The target is the UPF0102 protein LBMAG06_06950 from Actinomycetota.

Target sequence: MTAHERAVVRMARARWAEDLVASTYQRDGYEIIARNWHCREGELDIVAVLQEARVKTIVVVEVRARASNYFGSALESVTPAKQKKLRSAAKKFLAKQSINYSAVRFDVASVMGVKIEIVRDAF

Starting minibinder: EKDKKAEDLIEALEALKYEFKQDFKKDDKEESAEIFFNFIKYQADRFKKSDLSKKQRKKIKKEFKEVLKLFKKYKSIFPDELDKIIKFLEKLL

Modelled complex:
Amino acid sequence: MTAHERAVVRMARARWAEDLVASTYQRDGYEIIARNWHCREGELDIVAVLQEARVKTIVVVEVRARASNYFGSALESVTPAKQKKLRSAAKKFLAKQSINYSAVRFDVASVMGVKIEIVRDAF
Amino acid sequence: EKDKKAEDLIEALEALKYEFKQDFKKDDKEESAEIFFNFIKYQADRFKKSDLSKKQRKKIKKEFKEVLKLFKKYKSIFPDELDKIIKFLEKLL
Repeated sequence: MTAHERAVVRMARARWAEDLVASTYQRDGYEIIARNWHCREGELDIVAVLQEARVKTIVVVEVRARASNYFGSALESVTPAKQKKLRSAAKKFLAKQSINYSAVRFDVASVMGVKIEIVRDAF
Repeated sequence: EKDKKAEDLIEALEALKYEFKQDFKKDDKEESAEIFFNFIKYQADRFKKSDLSKKQRKKIKKEFKEVLKLFKKYKSIFPDELDKIIKFLEKLL
């Protein structure tokens, strides 16, 4: 497999993974309010909202697309440095929104084909 | 905006076709079918809610028709698992 072909497969895997995770959250009652939002501090793959009675939770989901031979956990793939960038980007995103919310939660989702591992409130 | 939303939908449906073909040789088709159905419902919802041109809508409908054709090709092998998906796509189109 050439370098070009490997890049095409990685891009297709990333597209599949992000949309699959988004579809899973939407099925579970979340509203997707942003995708691939970026600022100087970082990028947010998926931003979703969960409304439970009077509690509105903003959920930032980091998506990790994995090849079939990957054995690490979803959380292990997000370094403390990445976690800090995600928190900073989320703060900037929320500052630009006119959304009242009760809480912010960070989830990590790992995708390999049709298999999804979600670590809720991962950091 | 309109162009990016249309391209994202087309890319998602192309990715779906690719992943379905890869998953064809794996076990547990009932669980996989529910995952594909959920993905298709998500893309259909995005399609219905998007402010797209008539040209873009026609192109995306063509992509959905290709997905339908693919699932029909394999219906004889996995009839129960794919029936819900096929019926959904037929109503969409």

Every structure and binding change described here is a computational prediction, not an experimental observation.

Problem: In the binder's first helix, E11 forms a salt bridge with target R15, and L16 rests against target W16. In its second, F39 lies across target W16, D19 and L20. What do E11R, L16M and F39N do together?

Solution: The design scores far below the start, which remains the baseline. M16 still meets W16, but R11 touches R15 without a salt bridge, and N39 only grazes the surface that phenylalanine covered. The lost charge pair and lost ring are both plausible causes.

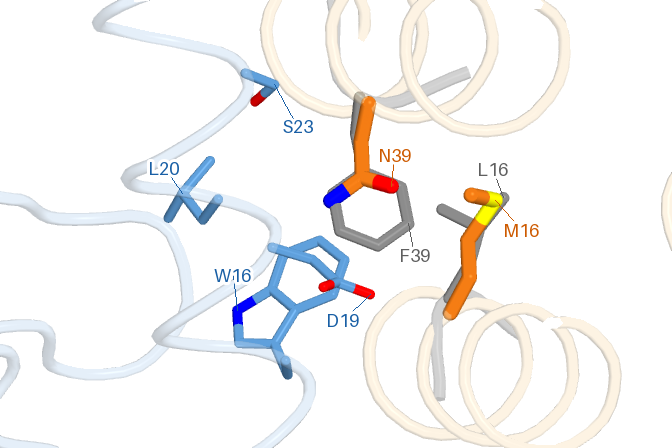
F39N and L16M near target W16, D19, L20 and S23, with old side chains gray, new ones orange and target residues blue. Here and below, any dashes link polar atoms that lie close in one sampled model; the discussion ignores those that don't recur across predictions.

Problem: Binder F36, in the second helix, touches target W16 and the loop residue V114. How does F36Y, which adds a hydroxyl, fare?

Solution: The edit is computed to be unfavorable and is dropped. Y36 has the same partners, so the contacts do not explain the decline.

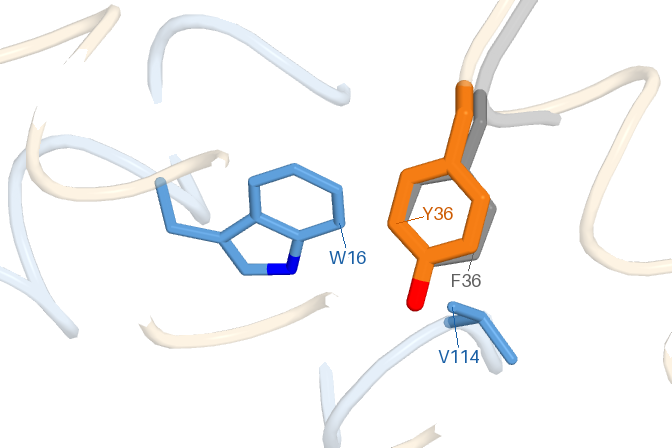
F36Y beside target W16 and V114.

Problem: Binder E19, in the first helix, leans on target W16. What happens with E19F?

Solution: It underperforms the baseline in silico. F19 keeps W16 and reaches target R13 and G113, while binder D27 gains a salt bridge with target K115. More contact does not mean a better design here, perhaps because the ring is too bulky.

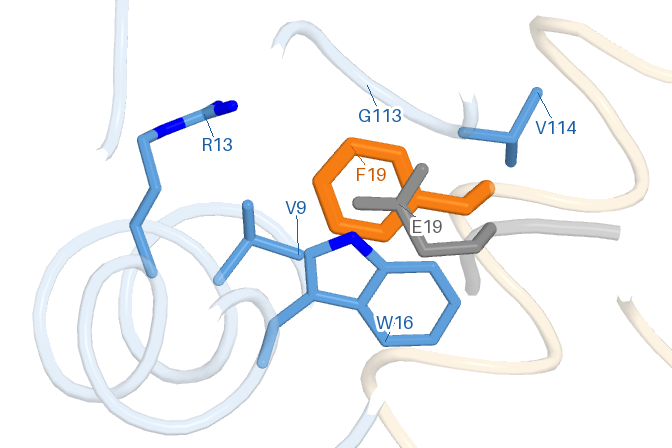
E19F among target V9, R13, W16, G113 and V114.

Problem: Binder A12, in the first helix, only brushes target R15 and D19. What does A12K do?

Solution: The design scores far below the baseline, and the model cannot place it reliably on the target. A long, positive side chain may crowd the interface and repel R15.

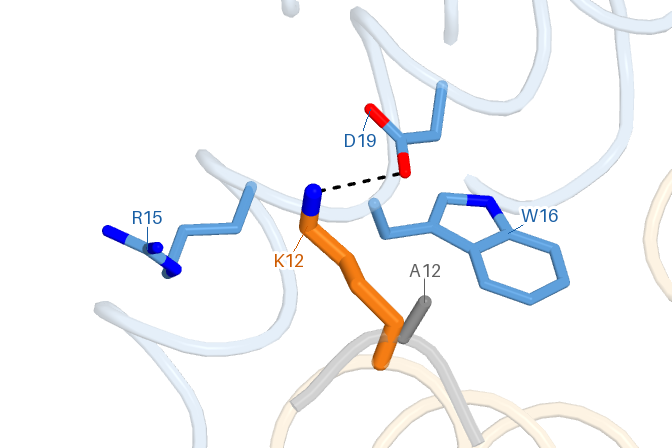
A12K with target R15, W16 and D19.

Problem: Binder Y42, in the second helix, lies along target A22, S23 and Q26 and hydrogen-bonds to target R35. How does Y42Q compare?

Solution: This edit is computed to be strongly unfavorable, with no dependable binding geometry. Glutamine can form hydrogen bonds, but probably cannot replace a ring that both covers the target helix and holds a hydroxyl out to the neighboring strand.

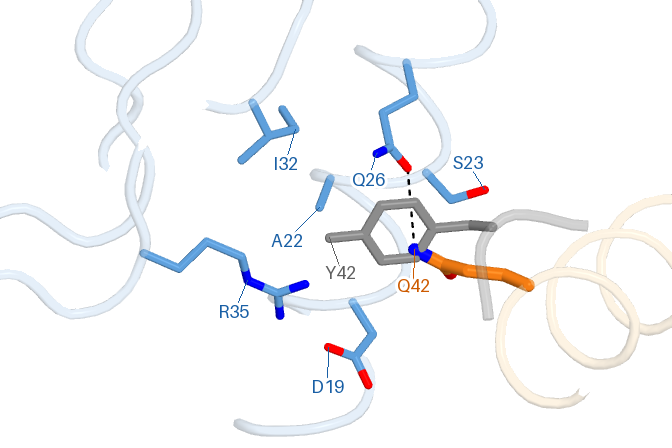
Y42Q with target D19, A22, S23, Q26, I32 and R35.

Problem: Binder D8, early in the first helix, makes a salt bridge with target R15. What comes of D8F?

Solution: The design scores below the baseline. F8 sits against R15, but the salt bridge is gone, and binder I35 loses touch with target L20. The arginine seems better served by an opposite charge than by a ring.

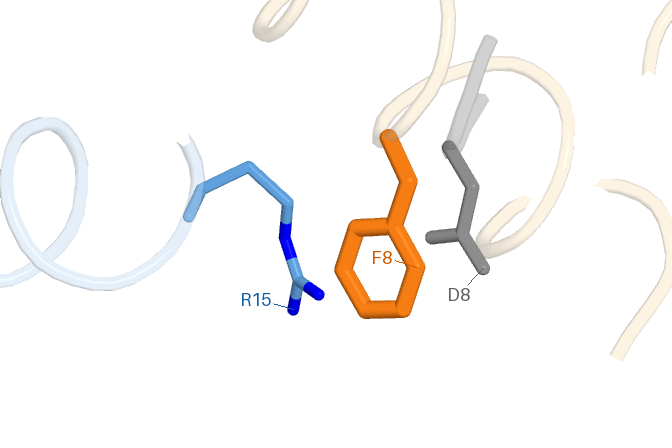
D8F next to target R15.

Problem: Binder E11 pairs with target R15, L16 touches target W16, and F36 meets both W16 and V114. What is the effect of E11D, L16T and F36I?

Solution: Together they underperform badly in silico, and the model finds no trustworthy arrangement of the complex. All three side chains shrink and may fall short of their partners, though their effects cannot be separated.

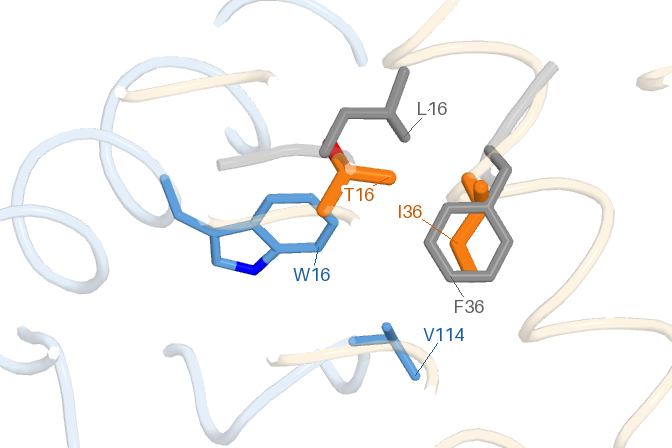
F36I and L16T with target W16 and V114.

Problem: Along the binder's first helix, E11 pairs with target R15, E19 contacts target W16, and D23 skims target V114. How do E11W, E19L and D23M perform?

Solution: The combination scores far below the baseline. W11 lies against target V8 and M11, L19 stays on W16, and M23 reaches W16, G113 and V114. These nonpolar contacts may not repay the lost salt bridge to R15, but no edit is tested alone.

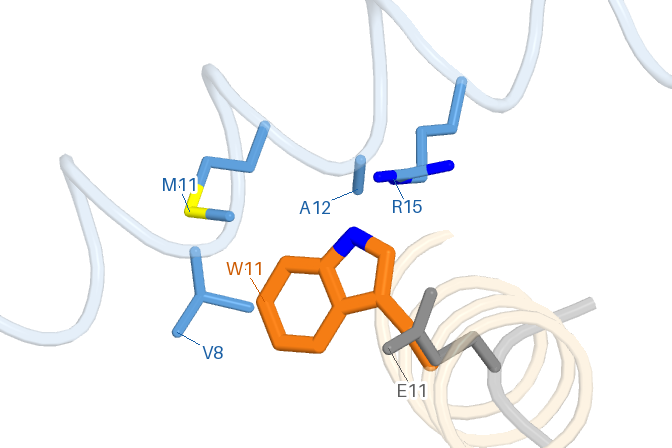
E11W with target V8, M11, A12 and R15.

Problem: Binder A15 sits in the middle of the first helix, against target W16. What does A15P change?

Solution: It is computed to be very unfavorable, so the start is still the baseline. P15 keeps W16 and adds target A12. The trouble likely lies in the backbone, since proline lacks the amide hydrogen needed for regular helical bonding.

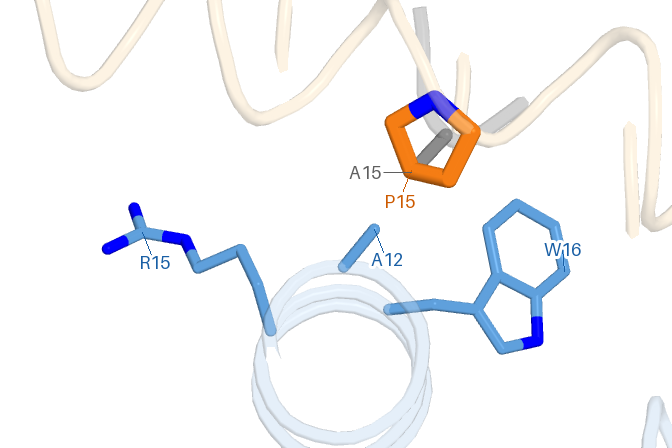
A15P facing target A12, R15 and W16.

Problem: Binder E19 holds a charged side chain against the ring of target W16. How does E19V fare?

Solution: It outperforms the start in silico and becomes the baseline. V19 still contacts W16. Nearby, binder A15 now meets target R15, binder Y18 meets target R13, and binder D23 forms a salt bridge with R13. Unlike phenylalanine, compact valine may offer a nonpolar surface while letting the helix settle against the target.

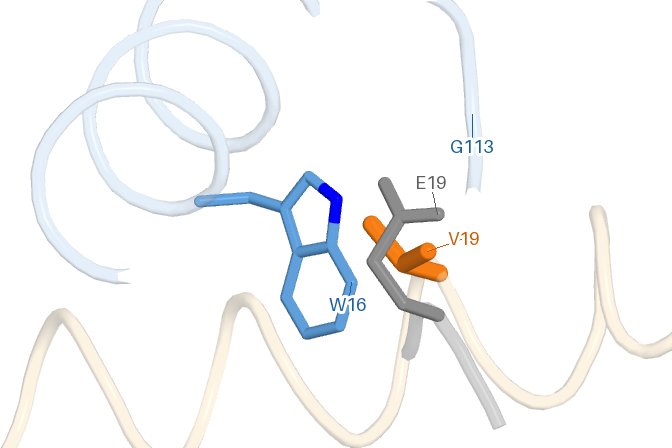
E19V beside target W16 and G113.

Problem: Binder V19 touches target W16, D23 pairs with target R13 and contacts G113, and E30, in the second helix, has no consistent partner. What follows from V19Q, D23N and E30K?

Solution: The design scores below the baseline and is set aside. Q19 retains W16, but N23 loses the salt bridge and hardly reaches G113, while K30 also finds no lasting partner. Binder Y18 leaves R13 as well. The polar residue at 19 or the missing charge at 23 could be responsible.

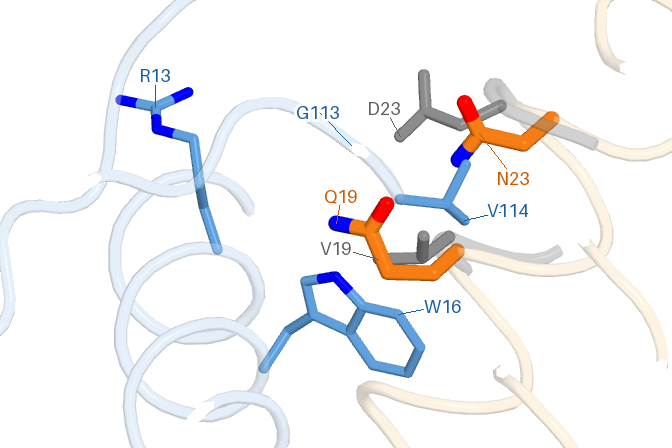
V19Q and D23N with target R13, W16, G113 and V114.

Problem: In the binder's second helix, F36 touches target W16 and V114, N38 hydrogen-bonds to target S23 and contacts R27, and D45 grazes target Q26. What do F36Y, N38L and D45Q do?

Solution: The set is computed to be favorable, and all three edits join V19 in the new baseline. Y36 keeps the same partners, L38 rests against S23 and R27 without the hydrogen bonds, and Q45 hydrogen-bonds to Q26. Binder Y18 shifts from target R13 to A12, and binder D23 lets go of R13 and G113.

Leucine's nonpolar surface and glutamine's longer reach are plausible benefits. Because F36Y alone hurt the starting design, its presence here is no evidence that it helps.

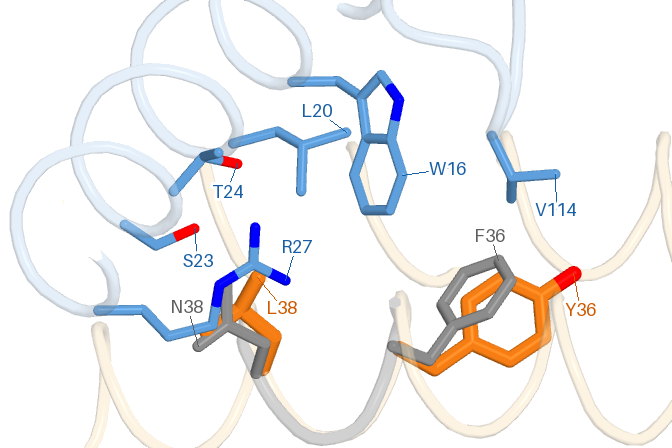
N38L and F36Y with target W16, L20, S23, T24, R27 and V114.

Problem: Binder V19 contacts target W16, F39 spans target W16, D19 and L20, and Q45 hydrogen-bonds to target Q26. How do V19F, F39I and Q45Y compare?

Solution: They score far below the baseline. F19 spreads over target A12, R13 and W16, I39 no longer reaches D19, and Y45 touches Q26 without the hydrogen bond. Binder A15 also loses W16, suggesting that bulk at 19 displaces the helix, although any of the edits could contribute.

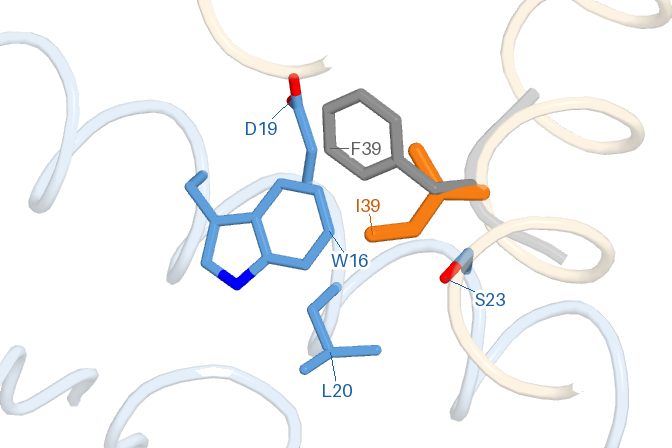
F39I with target W16, D19, L20 and S23.

Problem: Binder D8 and E11 form salt bridges with target R15, while Q45 hydrogen-bonds to target Q26. What is the result of D8L, E11R and Q45E?

Solution: This design underperforms in silico, leaving the baseline unchanged. L8 and E45 make only glancing contact with R15 and Q26, respectively, and R11 puts a positive charge near R15. Removing the arginine's acidic partners is a likely cost, alongside the lost hydrogen bond.

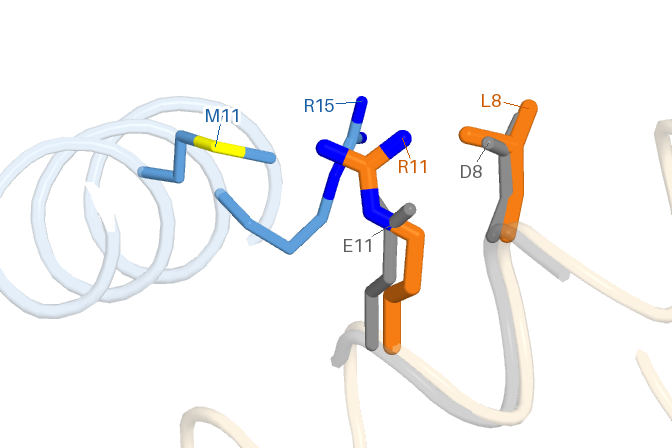
E11R and D8L with target M11 and R15.

Problem: Binder V19 meets target W16, L38 lies against target S23 and R27, and Q45 bonds to target Q26. What happens when V19Y accompanies the reversions L38N and Q45D?

Solution: The combination is computed to be highly unfavorable. Y19 touches W16 and target G113, N38 keeps only R27, and D45 scarcely reaches Q26. Asparagine does not recover its original hydrogen bonds to S23. The reversions may undo an earlier gain, and the ring at 19 may add crowding.

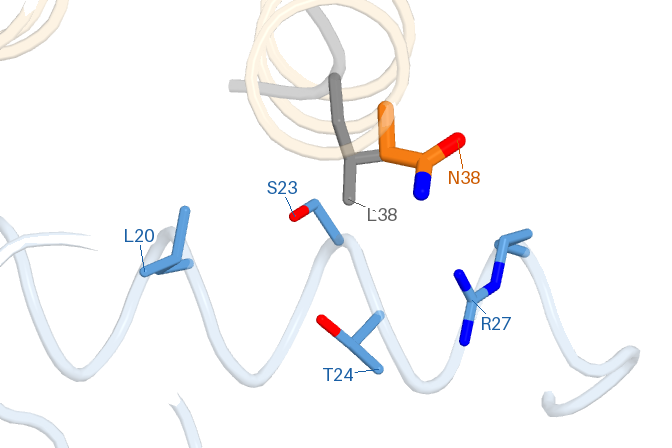
L38N with target L20, S23, T24 and R27.

Problem: Binder L16 presents a nonpolar side chain to target W16. How does L16N, similar in size but polar, perform?

Solution: It scores far below the baseline. N16 still touches W16 and binder D23 regains its salt bridge with target R13, but binder D8 and A12 lose their snug fit against target R15. Burying an amide beside the tryptophan is probably costly, and asparagine is also a poorer helix former.

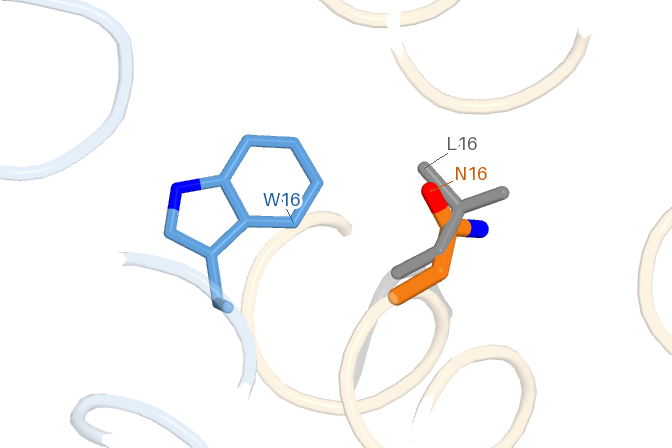
L16N against target W16.

Problem: In the binder's second helix, Y36 contacts target W16 and V114, L38 contacts target S23 and R27, and Q43 hydrogen-bonds to target D19. What do Y36V, L38F and Q43E bring?

Solution: The design underperforms by a wide margin in silico, and its placement on the target is too uncertain to read contacts from. E43 might repel D19, V36 might leave a gap, and F38 might not fit.

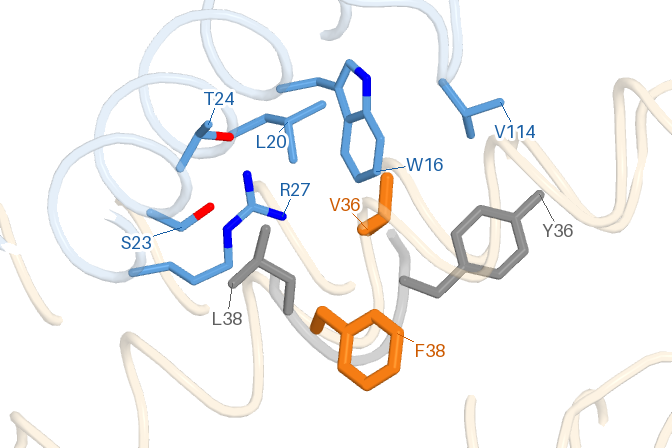
L38F and Y36V overlaid on the baseline's pose, with target W16, L20, S23, T24, R27 and V114.

The best design overall carries E19V, F36Y, N38L and D45Q. It scores far above the start, and its interface is predicted with confidence.

Final sequence: EKDKKAEDLIEALEALKYVFKQDFKKDDKEESAEIYFLFIKYQAQRFKKSDLSKKQRKKIKKEFKEVLKLFKKYKSIFPDELDKIIKFLEKLL

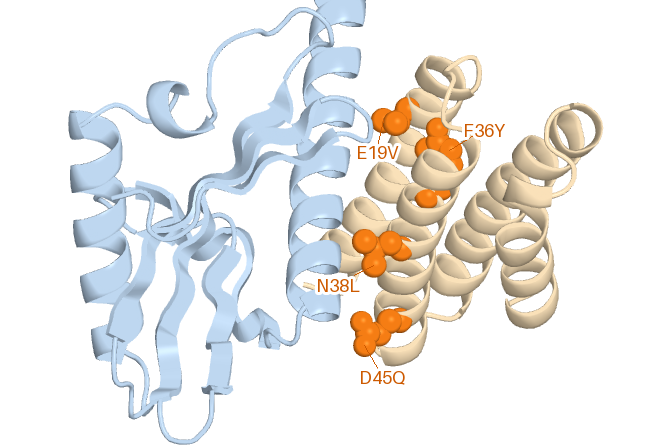
The whole final complex, with the target pale blue, the binder pale orange and side chains that differ from the start as orange spheres.

The predictions favor a binder that surrounds target W16 with largely nonpolar side chains: A15, L16 and V19 from the first helix, and I35, an aromatic residue at 36 and F39 from the second. Position 19 does best with compact valine, and position 12 with alanine rather than lysine.

Around that center, the modelled preference is for acidic D8 and E11 facing target R15, and for Y42 covering the target helix while bonding to target R35. Binder Q43 and R46 complement target D19, though R46 is never varied. L38 against target S23 and R27, and Q45 bonding to target Q26, are favored as part of a group of edits.

The predictions argue against removing the acids near target R15 or adding positive charge there. They also disfavor proline at binder position 15, asparagine at 16, large rings at 19 and loss of the ring at 42. Every design that gives up the ring at 36 or 39 also scores poorly, though always with other edits present.